Q: How can a nanobody grip a surface where greasy side chains lie among polar and charged ones?

A: It has to cover the hydrocarbon while giving any polar group it buries a partner in place of water. The target here is the cyanophage baseplate Pam3 plug gp18 domain-containing protein from Thorsellia anophelis DSM 18579. All structures and outcomes are computed, and none is measured.

Q: These are the sequences, numbered sequentially along each chain rather than by an antibody scheme.

Target: MLKIPLDRDAYFQQSFELSPDYRIQITFRFNSIATDWMIDVFDYHLQRYVAQGVALVVGVPLLWRHPIDYFFLLNDLSGLDIDPFSVNDLANRFEFYVLMKNELKA

Starting nanobody: QVQLQESGGGLVQAGGSLRLSCAASGTISFIGSMGWYRQAPGKERELVASINIFGTTNYADSVKGRFTISRDNAKNTVYLQMNSLKPEDTAVYYCAVALNFTSLRSGSADYWGQGTQVTVSS

Predicted complex (target, then binder):
């Protein structure tokens, strides 16, 4: 699993390689009306957005049902498992991870 | 099916220490959270401590600073080090696991151990 850096801005992007020659970009954006965080995921290998407007929630394997080989988990460092609801809490209270689906064995 | 095997309970004098262990076995996919609940006679079951796959912990206020939870992901085993035990800690302690990404905070779990008695005498 890879830890994705989180910035303190209401809008930011992180680009990185999941594996050699497999690059993705994640856009993080705060929705001040709904008071939640959203992500959009662009896959450079597939040359398309694999998801847009996905809410960041704790305890949910984000993009698990999408036809890709990876998914995301949000960890609340407080242990209270409260979804991020302000601009400042994402980078201050959370860690964000990408995992390959094959890391989970039946 | 996940089987939980608890150990380490017993009788101890106040101020003493015990270390509980719980190993998960069987058809194991992904254990998101592991933890310990306790239930004293006439009381509701309460979460004592939990730990997720990232190592993030949560403790009941009554045990903070005295109890330490830890997890060995390779062995699917959770430990509870209980120091400075008080008679109020007397209870049946239950190992609990939540599969996949479910949190233990809600007071429910996917699998429970049989329970192990911890008795703290004065």
């Amino acid at each position: 699993m890879l830890k994705i850096p989180l910035d303190r801005d209401a809008y930011f992007q992180q680009s990185f390689e999941l594996s050699p020659d497999y690059r993705i970009q994640i856009t993080f954006r705060f929705n001040s009306i709904a008071t939640d965080w959203m992500i959009d995921v662009f896959d450079y290998h597939l040359q398309r957005y694999v998801a847009q407007g996905v809410a960041l929630v704790v305890g949910v394997p984000l993009l698990w049902r999408h036809p890709i080989d990876y998914f995301f988990l949000l960890n609340d460092l407080s242990g209270l498992d409260i979804d991020p609801f302000s601009v400042n809490d994402l980078a201050n209270r959370f860690e964000f991870y990408v995992l390959m689906k094959n890391e989970l064995k039946a | 099916q996940v089987q939980l095997q608890e150990s380490g309970g017993g009788l101890v004098q106040a101020g003493g220490s015990l270390r509980l262990s719980c190993a998960a076995s069987g058809t194991i996919s992904f254990i998101g959270s592991m933890g310990w609940y306790r239930q004293a006679p006439g009381k509701e079951r309460e979460l004592v401590a939990s730990i997720n796959i990232f190592g993030t912990t949560n403790y009941a206020d009554s045990v903070k600073g005295r109890f330490t939870i830890s997890r060995d992901n390779a062995k699917n085993t959770v430990y509870l080090q209980m120091n400075s035990l008080k008679p109020e800690d007397t209870a049946v302690y239950y190992c609990a696991v939540a599969l996949n990404f479910t949190s233990l905070r809600s007071g429910s779990a996917d699998y429970w151990g049989q329970g192990t008695q911890v008795t703290v005498s004065s």

Each variant mutates the parent, the best nanobody so far. Take G32H/T56S/R105T: is binding tightened or loosened?

A: Binder Thr56, in CDR2, hydrogen-bonds to target Asn75 and rests against Leu77; Gly32 and Arg105 have no steady partners. Binding is predicted to loosen, and no reliable pose emerges. Serine lacks threonine's methyl group, but any of the three mutations could be responsible.

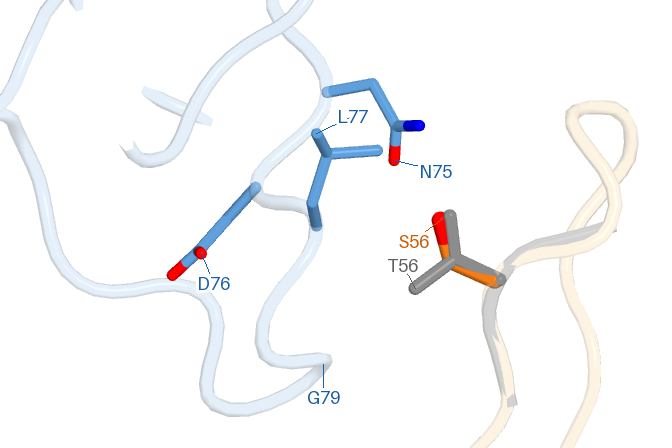
T56S on the parent's pose near target Asn75 and Leu77, with the old side chain gray, the new orange and target residues blue. Only one of the repeated predictions is pictured each time, with dashes for its possible hydrogen bonds; the text goes by what most predictions agree on, which may be fewer bonds.

Q: Which binds more tightly, N52F/F54L or the parent?

A: In CDR2, Asn52 hydrogen-bonds to target Asn75, while Phe54 lies against Met1, Leu73, Asn75 and Tyr97. The prediction favors the parent and leaves the variant's placement uncertain. Phenylalanine cannot replace Asn52's hydrogen bond, which may contribute.

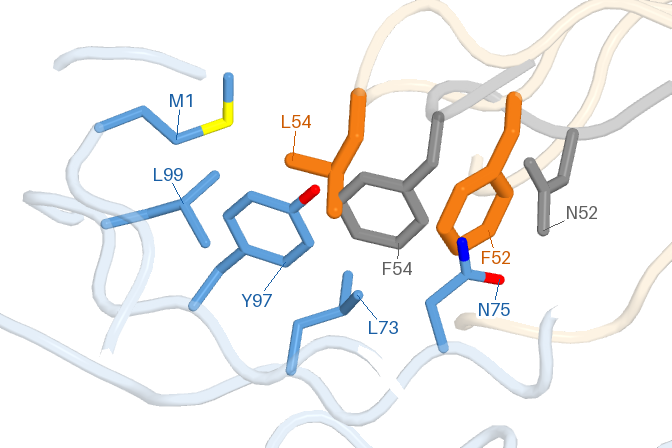
N52F/F54L near target Leu73, Asn75 and Tyr97.

Q: Does T56S/A98G hold the target more firmly?

A: Thr56 meets target Asn75 and Leu77; Ala98, in CDR3, has no lasting contact. No, less firmly in the model, with no dependable pose. Both variants containing Ser56 lose ground, though neither isolates it.

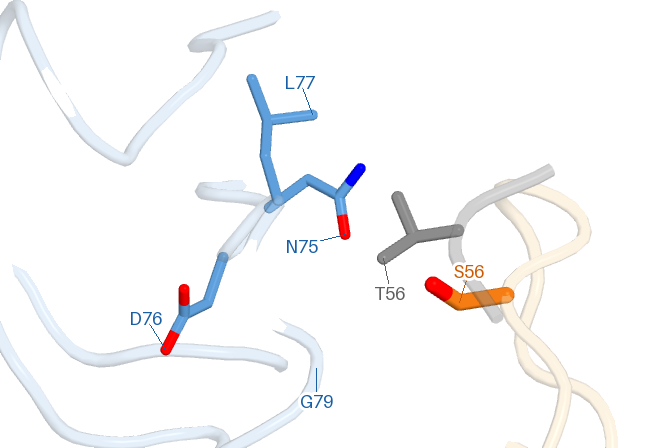
T56S beside target Asn75 and Leu77.

Q: Does S29Y/F54Y tighten or loosen binding?

A: Ser29, in CDR1, grazes target Lys105 and Ala106, and Phe54 covers the patch around Leu73. The prediction is looser binding, without a trustworthy pose. Tyr54's added hydroxyl may be awkward to bury there.

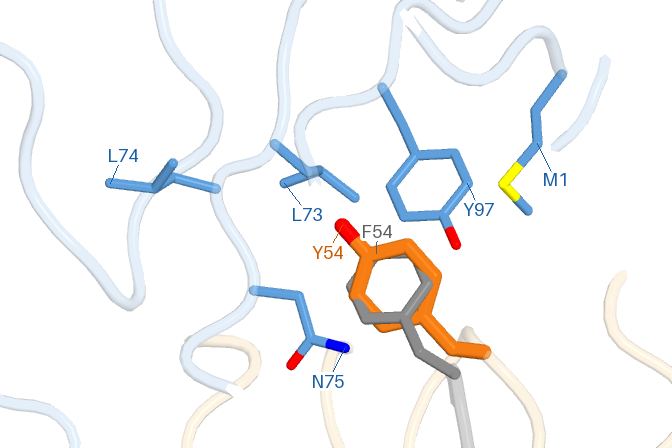
F54Y near target Met1, Leu73 and Tyr97.

Q: Compare S29T/A98G with the parent.

A: Ser29 only skims the target's C-terminus, and Ala98 has no stable partner. The parent is predicted to bind more tightly, and the variant finds no convincing position. The contacts do not explain this.

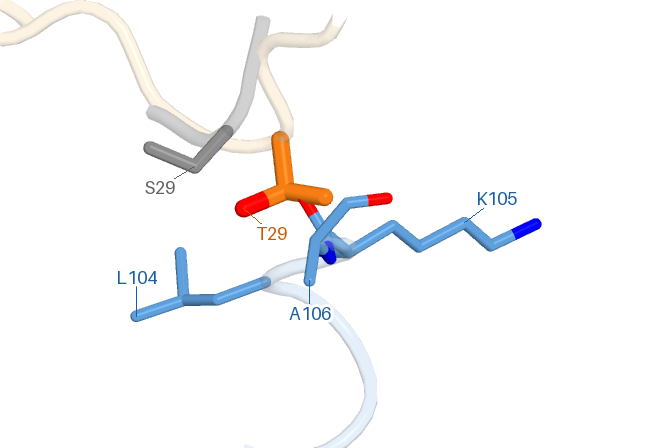
S29T on the parent's pose, near target Lys105 and Ala106.

Q: Is the hold firmer with F54N/T56W/R105S?

A: Phe54 and Thr56 both meet target Asn75, while Arg105 has no regular partner. No, the computed hold is weaker and the pose unresolved. Asparagine offers less nonpolar surface, and tryptophan may crowd threonine's place.

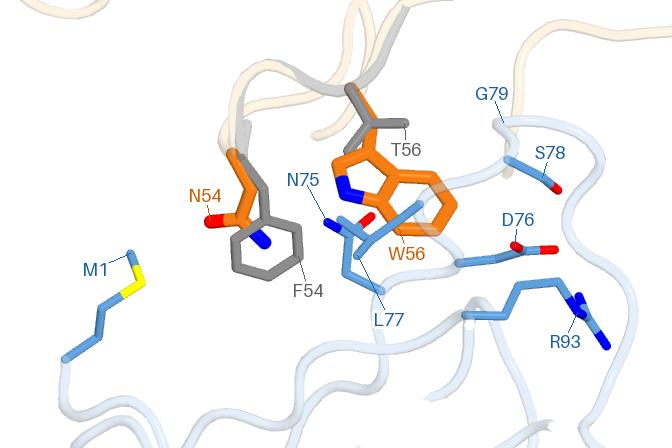
F54N/T56W on the parent's pose, near target Met1, Asn75 and Leu77.

Q: With S29R/I53L, is binding tighter or looser?

A: Ser29 brushes the target's tail, and Ile53, in CDR2, brushes its Leu73. Seemingly neither, by prediction, so the parent stays. Arg29 leans on target Ala106 while Leu53 has no steady contact, perhaps too marginal an exchange to matter.

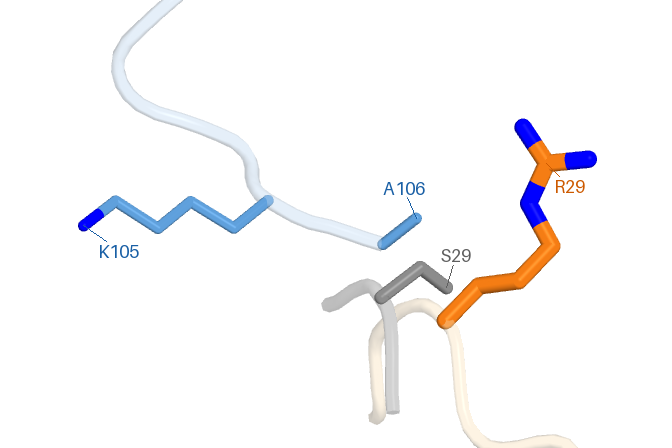
S29R beside target Lys105 and Ala106.

Q: Which binds better, F54Y/N58P/R105I or the parent?

A: Phe54 covers the target's Leu73 patch, Asn58 just reaches its Gly79, and Arg105 lacks a fixed partner. The model prefers the parent and cannot place the variant reliably. Besides the extra hydroxyl, proline could disturb the backbone at the end of CDR2.

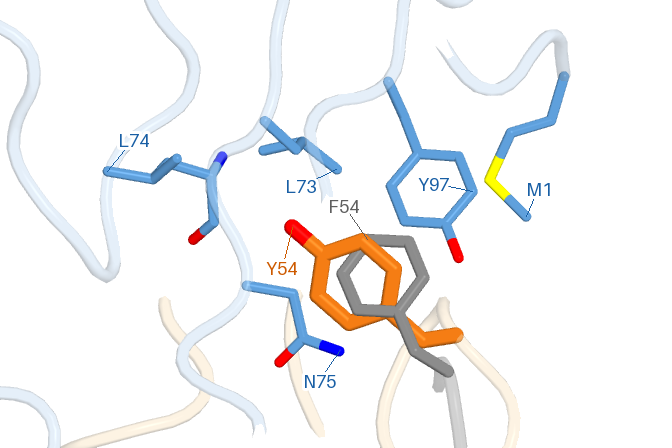
F54Y among target Met1, Leu73, Asn75 and Tyr97.

Q: Does S29Y/F54S/N58Q bind more firmly?

A: Ser29 and Asn58 touch the target lightly, whereas Phe54 packs extensively. No, less firmly by prediction, with no clear pose. Serine would probably leave the target's nonpolar patch poorly covered.

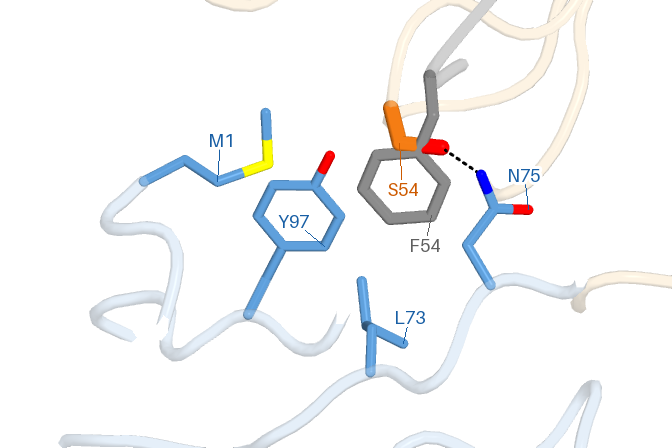
F54S near target Met1, Leu73 and Tyr97.

Q: Does S29G/F54D tighten or loosen the grip?

A: This replaces Ser29, by the target's tail, and the Phe54 ring on its Leu73 patch. The modelled grip loosens, and the placement is doubtful. Burying aspartate's charge against hydrocarbon would plausibly be costly.

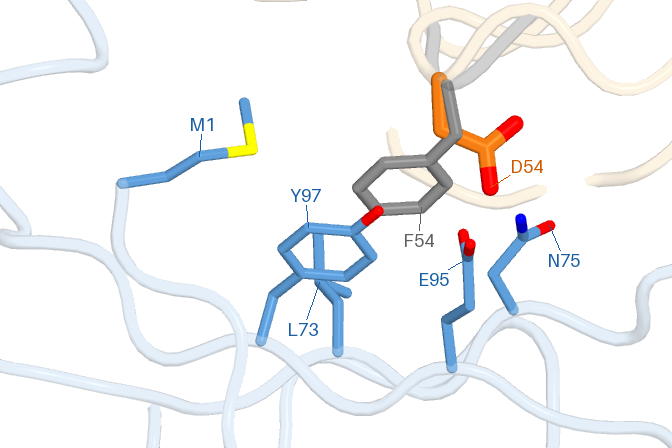
F54D on the parent's pose, near target Leu73, Glu95 and Tyr97.

Q: How does F30V/S103R compare with the parent?

A: Phe30, in CDR1, rests on target Leu104, and Ser103, in CDR3, hydrogen-bonds to target Asp81. The parent is predicted to bind more tightly; the variant has no credible pose. Arginine complements aspartate's charge but may be too long here, and valine may be too short.

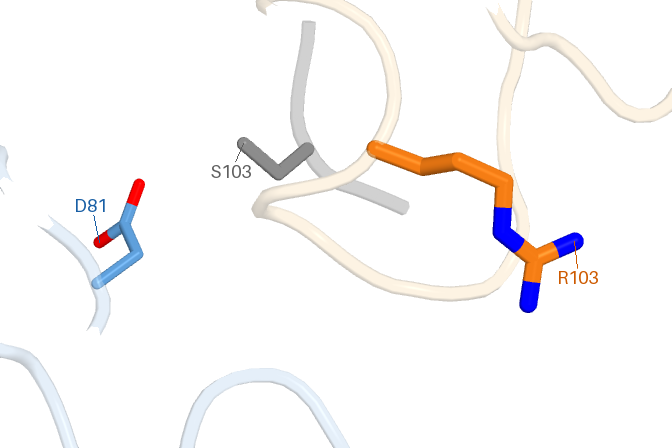
S103R near target Asp81.

Q: Is the target held more firmly by S29Y/F30L/N58T?

A: Phe30 packs against target Leu104, while Ser29 and Asn58 make glancing contacts. No, about as firmly in the model, and the parent remains. Leu30 still covers target Leu104, Tyr29 grazes Leu104 and Ala106, and Thr58 skims Gyl79's neighborhood as asparagine did. This tolerance of Tyr29 casts suspicion on position 54 in the earlier variants that changed both.

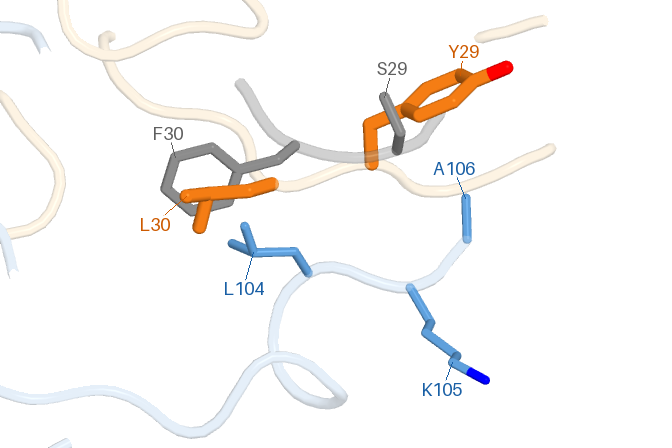
S29Y/F30L beside target Leu104, Lys105 and Ala106.

Q: Is binding tightened or loosened by F30H/F54G/F101M?

A: Phe30 covers target Leu104, Phe54 the Leu73 patch, and CDR3's Phe101 touches target Gly59, Pro61, Leu73 and Leu104. Loosened, the prediction says, with no settled pose. Replacing three phenyl rings together probably sacrifices too much packing.

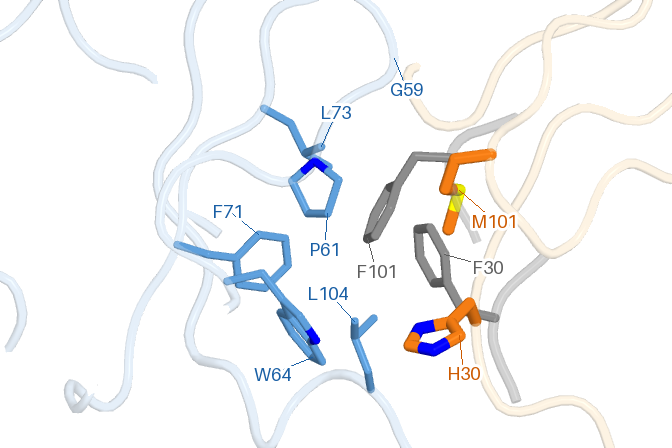
F30H/F101M on the parent's pose, near target Pro61, Leu73 and Leu104.

Q: Which binds more tightly, S29D/F101V or the parent?

A: Ser29 skims the target's tail, and Phe101 spans its Gly59, Pro61, Leu73 and Leu104. The variant is predicted to bind more tightly and becomes the parent.

The pose shifts. Asp29 forms a salt bridge with target Arg65 and a backbone hydrogen bond with Trp64. Val101 packs against target Gly59, with a hydrogen bond between their backbones, and Phe30 settles on target Pro61, Trp64 and Phe71. Asn52 and Thr56 lose their bonds to target Asn75, and Thr56 leaves Leu77. The smaller valine may make room for Phe30 while aspartate anchors CDR1, but their contributions cannot be separated.

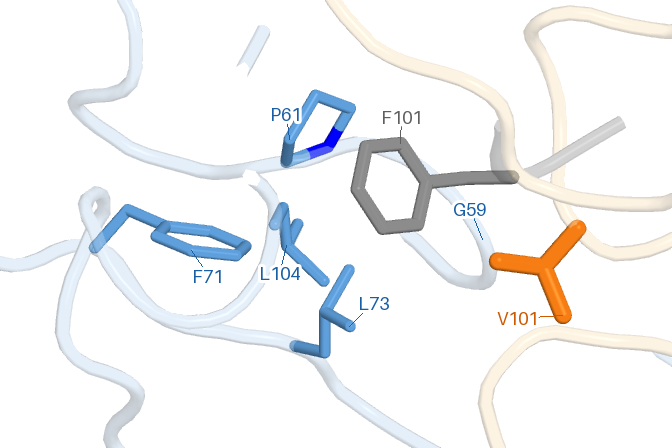
F101V near target Gly59, Pro61 and Phe71.

Q: Does F54V/R105K bind more firmly than this new parent?

A: Phe54 still covers target Met1, Leu73, Asn75 and Tyr97, and Arg105 now pairs with target Asp81. Yes, more firmly by prediction, so both mutations carry forward.

Val54 keeps target Met1, Asn75 and Tyr97, and Lys105 keeps the salt bridge. Asn52 and Thr56 regain their bonds to target Asn75, and framework Ala74 bonds backbone to backbone with target Ala106, although Phe30 and Ile53 slip off Leu73. A compact nonpolar residue may let CDR2 sit closer in this shifted pose. The earlier substitutions at 54, leucine included, came in a different parent and with other mutations.

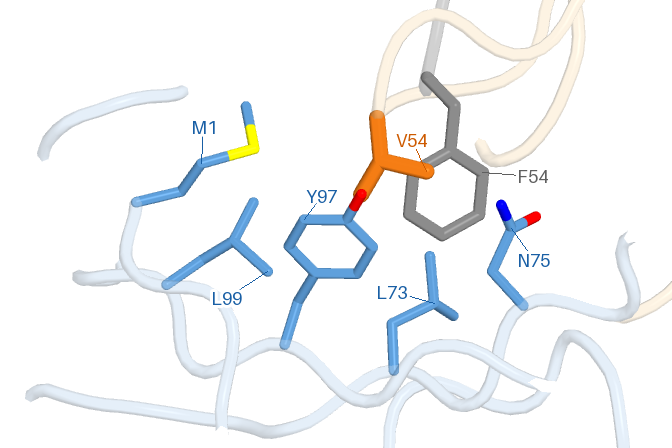
F54V beside target Met1, Asn75 and Tyr97.

Q: With N52Y/I53V, does binding tighten or loosen?

A: Asn52 hydrogen-bonds to target Asn75, and Ile53 lies on target Leu104. It is predicted to loosen. Tyr52 bonds to target Asp81 instead, Val53 keeps Leu104, and Phe30 regains Leu73. The short amide may suit this spot better than a ring, though the smaller Val53 could also contribute.

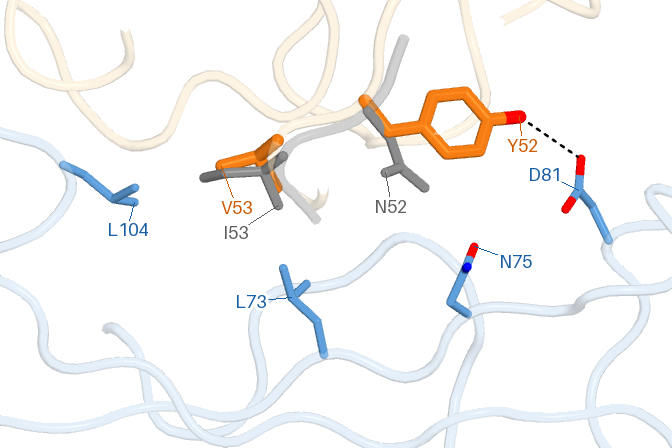
N52Y/I53V near target Asn75, Asp81 and Leu104.

Q: Compare G32Y/A98G/N100S with the parent.

A: Gly32 and Ala98 have no steady contacts, and CDR3's Asn100 grazes target Gly59 and Val60. The variant is the tighter binder in the model and becomes the parent. Tyr32 packs against target Gly59 and Leu73, Gly98 and Ser100 make no lasting contact, and Asp29 loses its packing on Trp64. The ring plausibly fills empty space, perhaps helped by the smaller CDR3 residues.

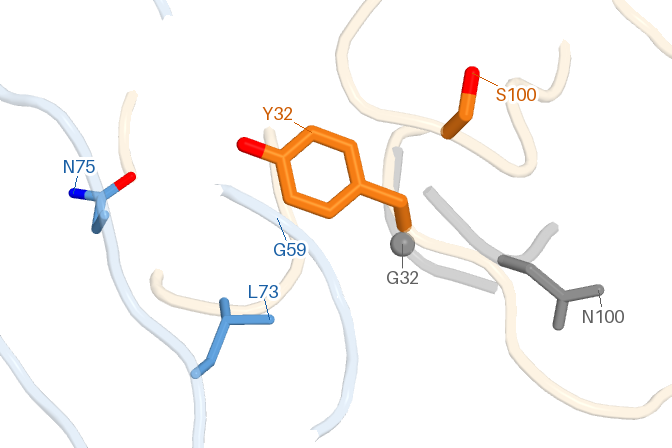
G32Y/N100S near target Gly59 and Leu73.

Q: Does F30M/T56Y give a firmer hold?

A: Phe30 sits on target Pro61, Trp64 and Phe71, and Thr56 bonds to Asn75. No, the predicted hold is far weaker. Met30 loses target Trp64, and Tyr56 merely brushes Asn75, Asp76 and Leu77. Val54 comes off target Leu73, although Ile53 gains Leu99. Losing aromatic packing and a hydrogen bond together probably explains the drop.

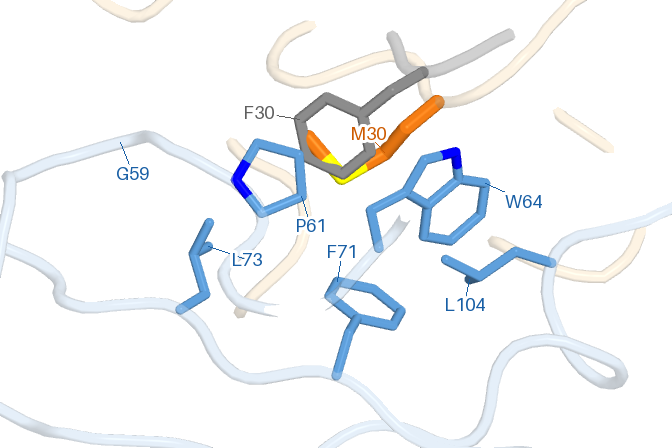
F30M near target Pro61, Trp64 and Phe71.

Q: Does D29F/I53V tighten or loosen binding?

A: Asp29 hydrogen-bonds to target Trp64 and pairs with Arg65, while Ile53 packs on target Leu73 and Leu104. Predicted binding is much looser. Phe29 only grazes target Trp64, and Val53 only grazes Met1 and Leu73. The lost salt bridge and the thinner packing may both count.

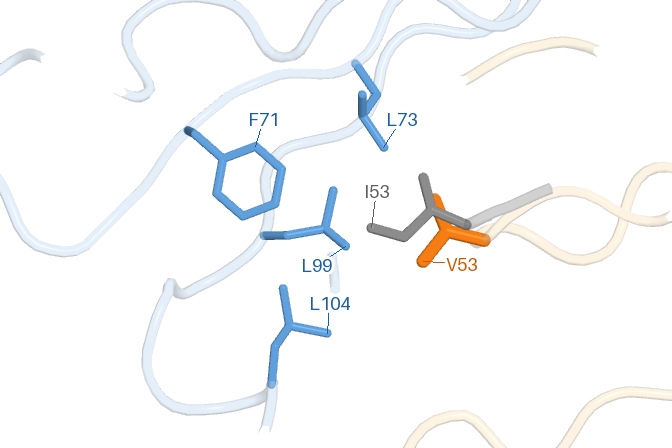
I53V near target Leu73 and Leu104.

Q: Which design comes out best overall?

A: The one carrying S29D/G32Y/F54V/A98G/N100S/F101V/R105K. It is predicted to bind far better than the start, with a confidently modelled interface.

Final nanobody: QVQLQESGGGLVQAGGSLRLSCAASGTIDFIYSMGWYRQAPGKERELVASINIVGTTNYADSVKGRFTISRDNAKNTVYLQMNSLKPEDTAVYYCAVGLSVTSLKSGSADYWGQGTQVTVSS

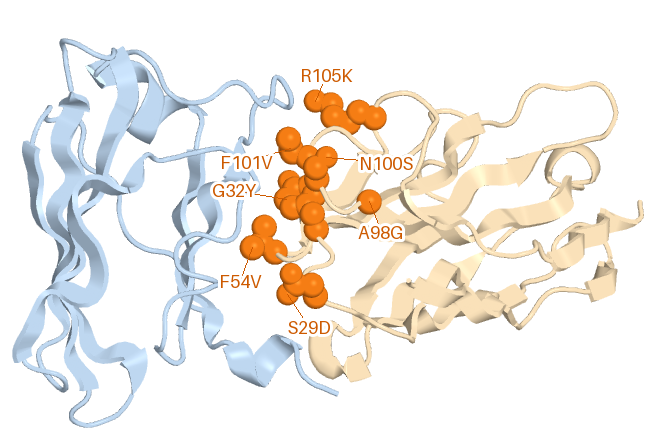
The final complex, with the target pale blue, the binder pale orange and side chains that differ from the start as orange spheres.

Q: What does this target want from a binder?

A: The predictions favor a nonpolar center flanked by matched charges. Binder Phe30 supplies a ring for target Pro61, Trp64 and Phe71, and Tyr32 another for Gly59 and Leu73. Branched hydrocarbon suits binder positions 53 and 54, with isoleucine on target Leu73 and Leu104, and valine on Met1, Leu73, Asn75 and Tyr97. The binder's framework Asn73 also rests on target Leu104.

Small polar residues, Asn52 and Thr56, hydrogen-bond to target Asn75. On one flank, binder Asp29 pairs with target Arg65. On the other, binder Lys105 pairs with target Asp81 and bonds to the Gly79 backbone, while a compact Val101 lies against Asp81.

The predictions argue against large rings at binder positions 52 and 56 and polar residues at 54. In the final pose they also disfavor giving up Asp29's charge, Phe30's ring or Ile53's bulk. Every variant combines mutations, so these preferences remain inferences.